The target was a winged helix-turn-helix domain-containing protein from Bacteroidales.

Target sequence: MVRLSINDKAYRIWQLLIDEKCMSVQGIAAHTYYEKEHVLLSLGWLIRENLVVLHDDDGVLLAELVTPISEKYY

Starting nanobody, numbered sequentially along the chain: QVQLQESGGGLVQAGGSLRLSCAASGNTISNILMGWYRQAPGKEREFVAGIYKEGTFYADSVKGRFTISRDNAKNTVYLQMNSLKPEDTAVYYCAAYDPSLAENYWGQGTQVTVSS

All structures and changes in binding were computed predictions, not laboratory measurements.

## Variant 1: G50Y

Gly50 in the binder's CDR2 lightly brushed target Tyr11 and Trp14. With tyrosine there, the modelled interaction got much weaker, and the starting design remained the incumbent. No reliable binding arrangement emerged, possibly because the ring had no room.

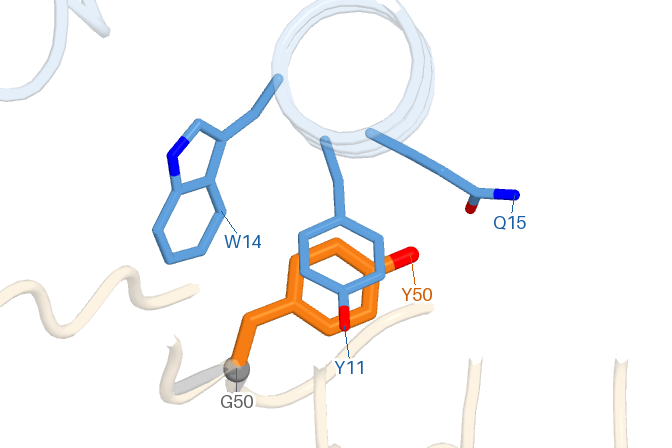
G50Y overlaid on the earlier pose, with the old side chain gray, the new one orange, and target Tyr11, Trp14 and Gln15 blue. Only one of the repeated predictions is pictured each time, with dashes for its possible hydrogen bonds; a bond that most other predictions lack is treated as absent in the text.

## Variant 2: L33F

Leu33 in CDR1 lay against a target helix at Tyr11, Trp14, Gln15 and Ile18. The phenylalanine variant was expected to be a much weaker binder and could not be placed with confidence. A rigid ring may have fitted this surface less well than leucine.

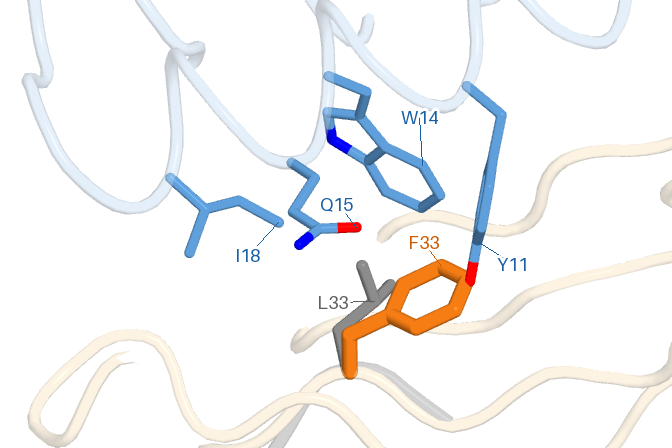
L33F overlaid on the earlier pose, with target Tyr11, Trp14, Gln15 and Ile18.

## Variant 3: L101V

Leu101 in CDR3 had no consistent contact with the target. Valine strengthened the modelled interaction, and this variant became the incumbent. Val101 did not engage the target either, so the contacts did not explain the gain.

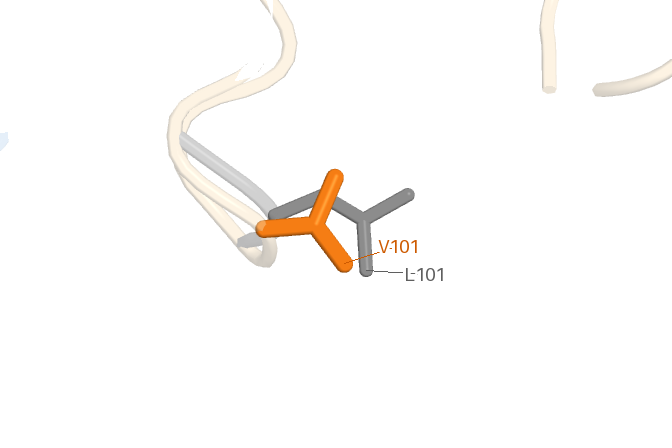
L101V, with no target residue close enough to draw.

## Variant 4: K53H

Lys53 in CDR2 touched target Pro68 and formed a salt bridge with Glu71. The histidine variant was expected to be a stronger binder and was carried forward. His53 contacted both residues and hydrogen-bonded to target Ser70, while binder Glu54 gained a hydrogen bond to the backbone of target Ile69. The compact polar ring may have seated the loop better, outweighing the lost salt bridge.

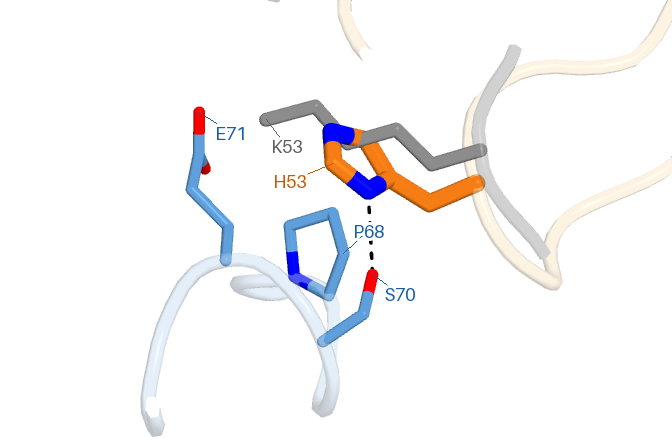
K53H with target Pro68, Ser70 and Glu71.

## Variant 5: H53N, E54D, P99A

Binder His53 and Glu54 engaged the target from Pro68 to Glu71, and Pro99 in CDR3 rested on target Ile18. Together, the mutations weakened the modelled interaction. Asn53 hydrogen-bonded to target Glu71 instead of Ser70, Asp54 lost steady contact, and Ala99 only grazed target Asp19. Shorter side chains may have lacked reach, but no single mutation could be blamed.

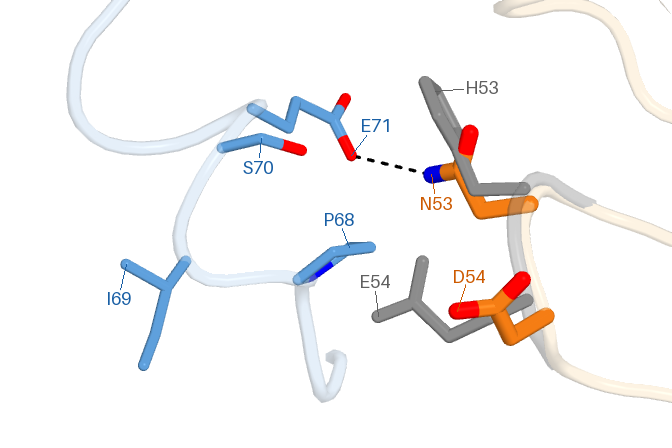
H53N and E54D with target Pro68, Ile69, Ser70 and Glu71.

## Variant 6: T56A

Thr56 in CDR2 made marginal contact with target Trp14, Glu49 and Leu51. The modelled interaction got weaker with alanine. Those light contacts persisted, but binder Ala59 no longer met target Asn7, suggesting that threonine helped shape the loop.

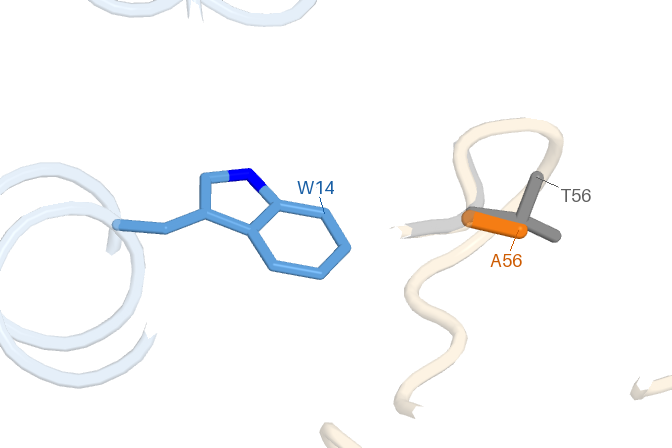
T56A with target Trp14.

## Variant 7: Y97Q

Tyr97 in CDR3 lay against target Gln15 and Asp19 and hydrogen-bonded to the latter. Glutamine was expected to give a weaker binder. Gln97 hydrogen-bonded to both residues but no longer packed against Asp19. In the binder's framework, Tyr37 lost contact with target Tyr11, and Phe47 lost its backbone hydrogen bond to target Asp8. Polar contacts apparently could not replace the ring's packing.

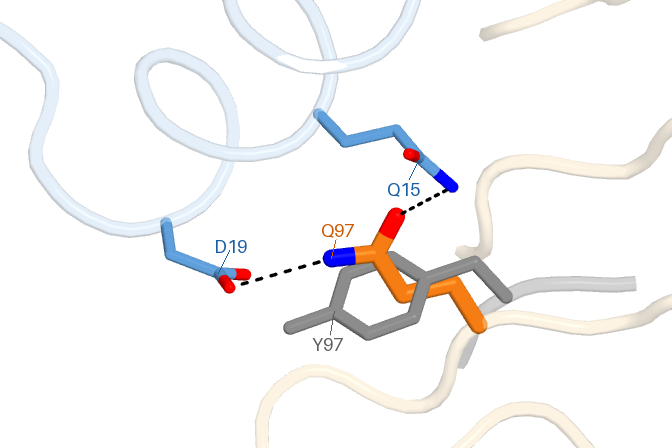
Y97Q with target Gln15 and Asp19.

## Variant 8: I51F, T56V, F57E

In CDR2, Ile51 and Thr56 only skimmed the target around Trp14, whereas Phe57 nestled among target Ala10, Tyr11, Trp14, Trp45, Leu46, Glu49 and Leu51. The modelled interaction became far weaker, leaving no dependable pose. A carboxylate in this largely hydrophobic pocket, near Glu49, was a plausible cause, although its effect was not isolated.

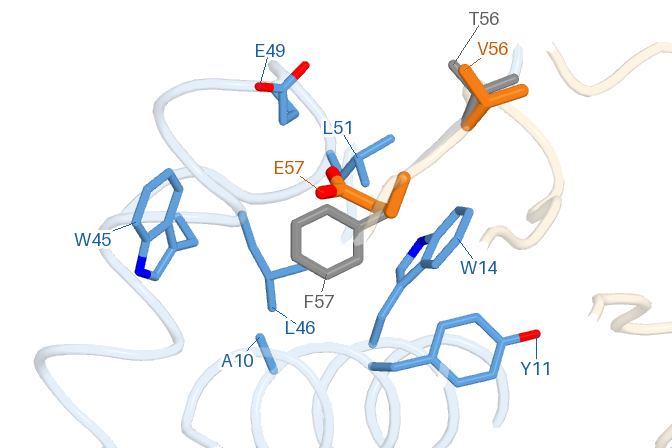
F57E and T56V overlaid on the earlier pose, with target residues including Tyr11, Trp14, Trp45 and Glu49.

## Variant 9: I32M, Y52W, G55S

Ile32 in CDR1 had no steady target contact. In CDR2, Tyr52 touched target Trp14, Ile18 and Pro68, and Gly55 grazed Trp14 and Leu51. The modelled interaction was essentially unchanged, and the incumbent stayed. Trp52 additionally reached target Leu65 and Glu71, and Ser55 settled against Trp14, but binder Glu54 lost its packing against target Ile69. Gains and losses may have cancelled.

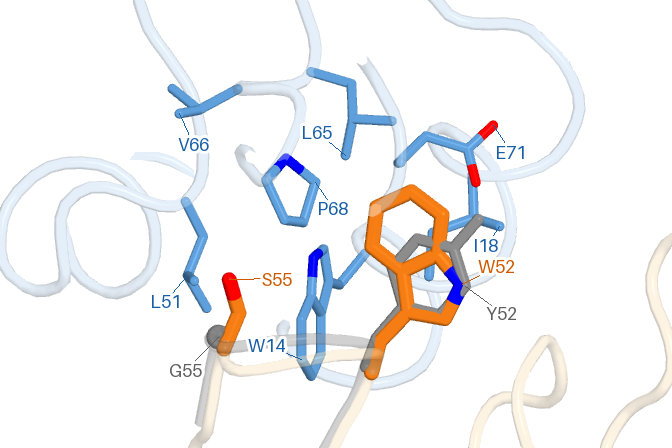
Y52W and G55S with target residues including Trp14, Ile18, Leu65, Pro68 and Glu71.

## Variant 10: I32M, G55R, A59N

These mutations replaced the binder's noncontacting Ile32, its lightly engaged Gly55, and Ala59, which met target Asn7 from CDR2. The variant was expected to be a stronger binder and became the incumbent. Arg55 lay against target Trp14 and Leu51, Asn59 kept the Asn7 contact, and Met32 stayed unengaged. Arginine's long aliphatic stem may have covered hydrophobic surface, though the gain belonged to the combination.

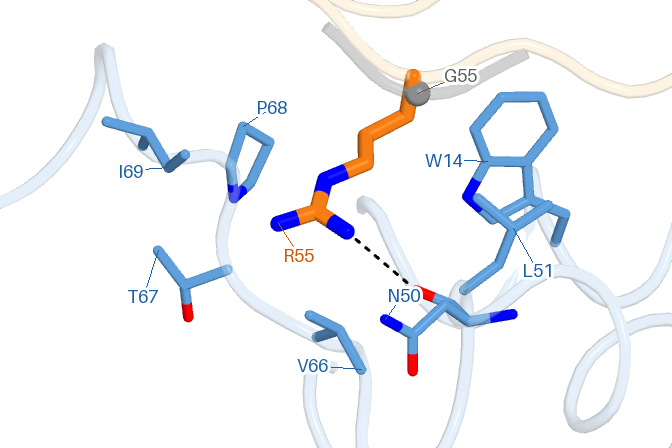
G55R with target residues including Trp14, Leu51 and Pro68.

## Variant 11: I51P

Binder Ile51 made only slight contact with target Trp14. Proline weakened the modelled interaction greatly, and no reliable pose was found. Because proline restricts the backbone and lacks an amide hydrogen, it may have distorted CDR2.

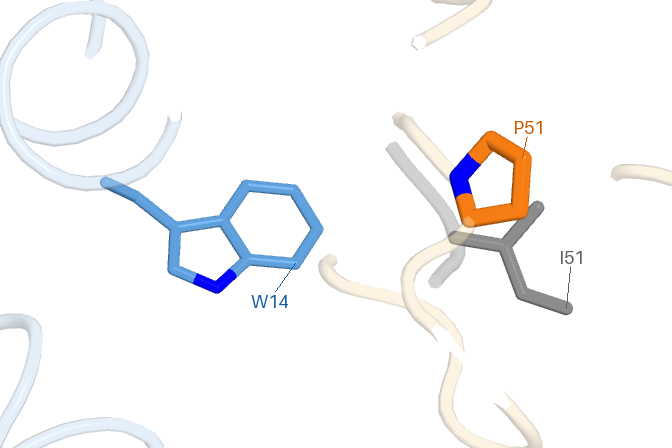
I51P with target Trp14.

## Variant 12: E54K

Binder Glu54 touched target Pro68 and Ile69 and hydrogen-bonded to the Ile69 backbone. Reversing its charge made the modelled interaction weaker. Lys54 had no steady contact, and binder Tyr52 and His53 lost their hydrogen bonds to the target. Lysine's side chain cannot accept a hydrogen bond, which probably loosened this edge of the interface.

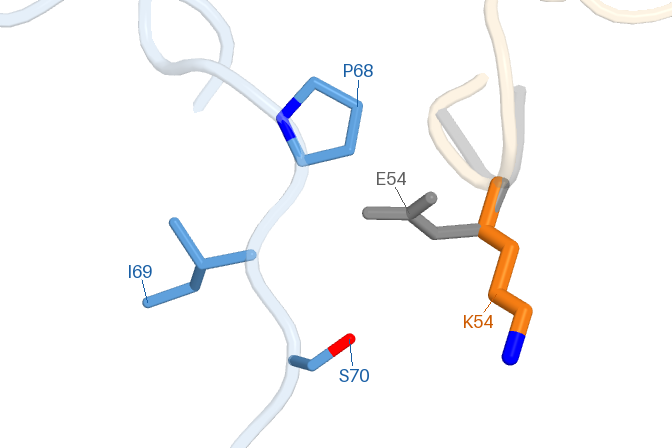
E54K with target Pro68, Ile69 and Ser70.

## Variant 13: R55K

Binder Arg55 rested against target Trp14 and Leu51. The lysine variant was expected to be a comparable binder, and arginine was retained. Lys55 kept both contacts and added target Pro68, suggesting that either long, positively charged side chain could serve.

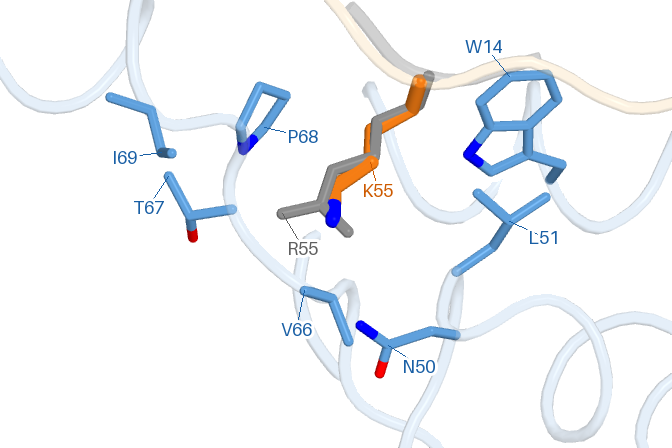
R55K with target residues including Trp14, Leu51 and Pro68.

## Variant 14: F57W

Binder Phe57 occupied the pocket lined by target Tyr11, Trp14, Trp45 and their neighbors. With tryptophan, the variant was expected to be a far weaker binder, and its placement was uncertain. Aromatic character alone seemed insufficient, with the pocket probably also selecting for size and shape.

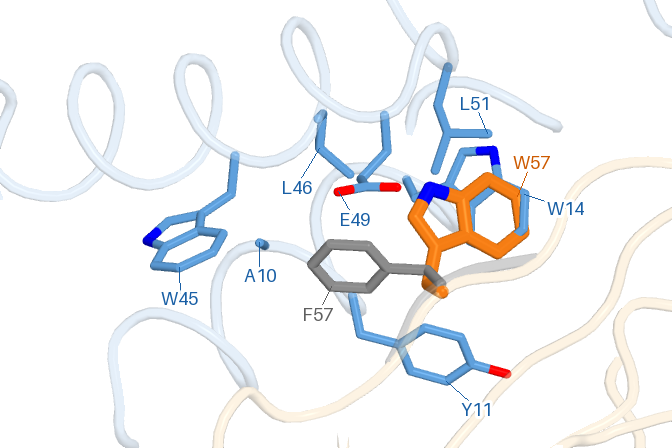
F57W overlaid on the earlier pose, with target residues including Tyr11, Trp14, Trp45 and Leu46.

## Variant 15: E54L

Leucine replaced binder Glu54, the contact to target Pro68 and Ile69. The modelled interaction weakened. Leu54 found no steady partner, and target Glu71 lost its hydrogen bond to binder Tyr52 and its packing with binder His53. A nonpolar side chain apparently could not make up for the bond to the target backbone.

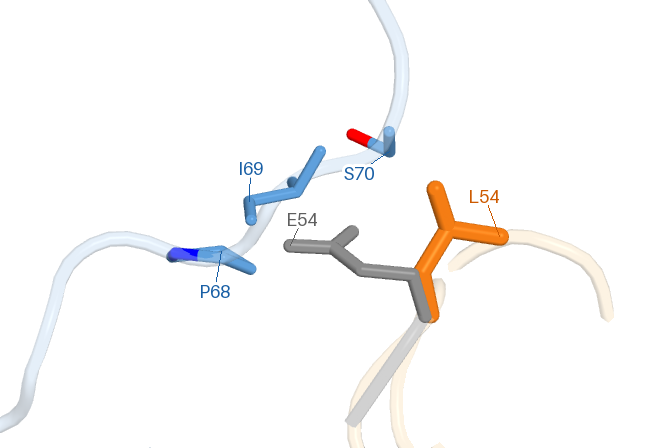
E54L with target Pro68, Ile69 and Ser70.

## Variant 16: M34R, Y52W, Y97R

Met34 in CDR1 grazed target Tyr11. Binder Tyr52 contacted target Trp14, Ile18, Pro68 and Glu71, and binder Tyr97 engaged target Gln15 and Asp19. The combination was expected to be a much weaker binder. Arg34 still grazed Tyr11, Trp52 kept only Trp14 and Ile18, and Arg97 lost Asp19 despite their opposite charges. Since Y52W had been tolerated in variant 9, the arginines were the likelier cause, but neither was tested alone.

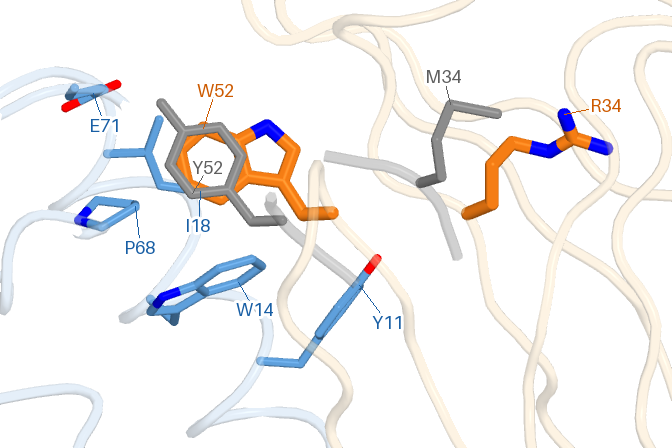
Y52W and M34R with target Tyr11, Trp14, Ile18, Pro68 and Glu71.

## Variant 17: L33F, I51L, E54S

On the binder, Leu33 covered the target helix around Trp14, Ile51 skimmed that residue, and Glu54 held target Pro68 and Ile69. The modelled interaction got far weaker. Phe33 retained leucine's partners, Leu51 brushed target Tyr11, and Ser54 hydrogen-bonded to target Glu71, while binder Tyr52 and His53 both lost Pro68. L33F had been damaging alone and probably contributed, even though its contacts survived.

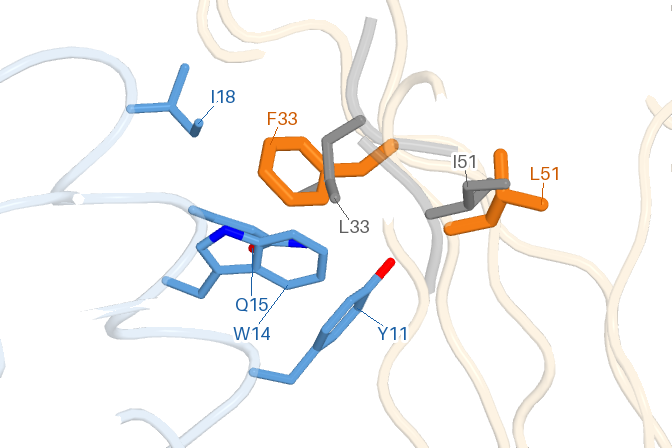
L33F and I51L with target Tyr11, Trp14, Gln15 and Ile18.

## Variant 18: H53K

Binder His53 touched target Pro68 and Glu71 and hydrogen-bonded to Ser70. Restoring lysine was expected to give a weaker binder. Lys53 kept only Pro68 and did not recover its earlier salt bridge, supporting the inference that histidine fitted this site better.

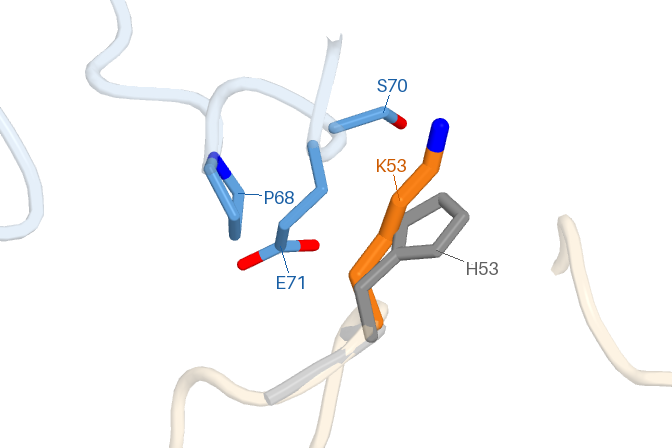
H53K with target Pro68, Ser70 and Glu71.

## Variant 19: E54T

Threonine replaced binder Glu54, the partner of the target Ile69 backbone. The modelled interaction became weaker. Thr54 instead made a backbone hydrogen bond to target Glu71, and binder Tyr52 and His53 lost contact with target Pro68. Threonine was probably too short to reproduce glutamate's anchoring.

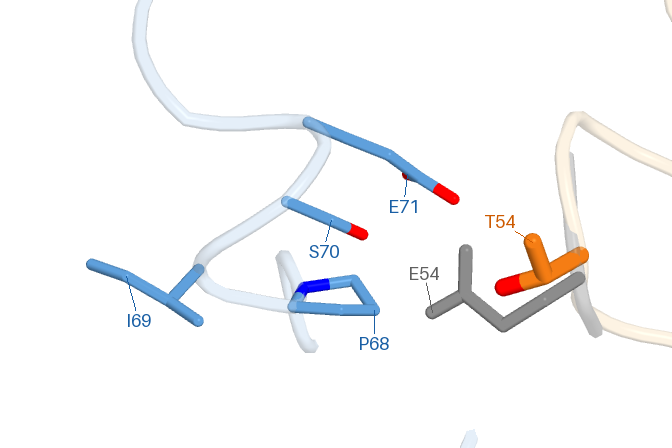
E54T with target Pro68, Ile69, Ser70 and Glu71.

## Final design

Variant 10 was the best overall, carrying I32M, K53H, G55R, A59N and L101V. It was expected to be a much stronger binder than the starting design, and its interface was predicted with confidence.

Final sequence: QVQLQESGGGLVQAGGSLRLSCAASGNTISNMLMGWYRQAPGKEREFVAGIYHERTFYNDSVKGRFTISRDNAKNTVYLQMNSLKPEDTAVYYCAAYDPSVAENYWGQGTQVTVSS

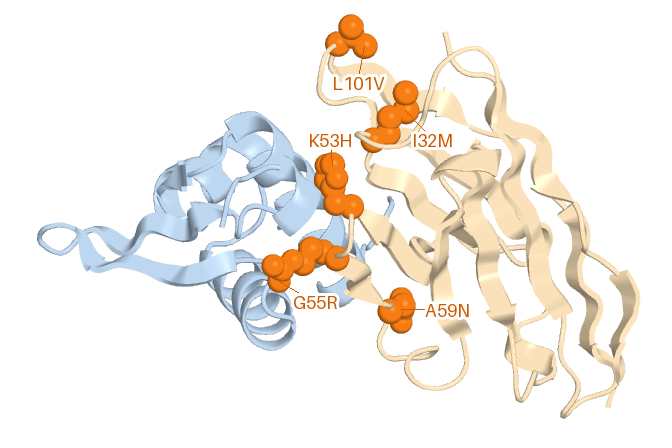
The final complex, with the target pale blue, the binder pale orange and side chains that differ from the start as orange spheres.

## What the predictions favored

The predictions favored closely fitted hydrophobic side chains around target Tyr11 and Trp14, with binder Phe57 in the pocket and Leu33 on the helix, supported by framework Tyr37 and Phe47. Binder Tyr97 supplied both packing and a hydrogen bond at target Asp19.

Along target Pro68 to Glu71, the preferred binder residues were an aromatic at 52, histidine at 53 and glutamate at 54, where no replacement kept the bond to the target Ile69 backbone. Arginine and lysine served similarly at binder position 55, beside target Trp14 and Leu51. Binder Thr56 and Val101 were favored despite little or no contact.

The predictions argued against larger side chains at binder positions 33, 50 and 57, proline at 51, and loss of the ring at 97. Charged residues at 34 and 57 also appeared risky, although they were tested only alongside other mutations.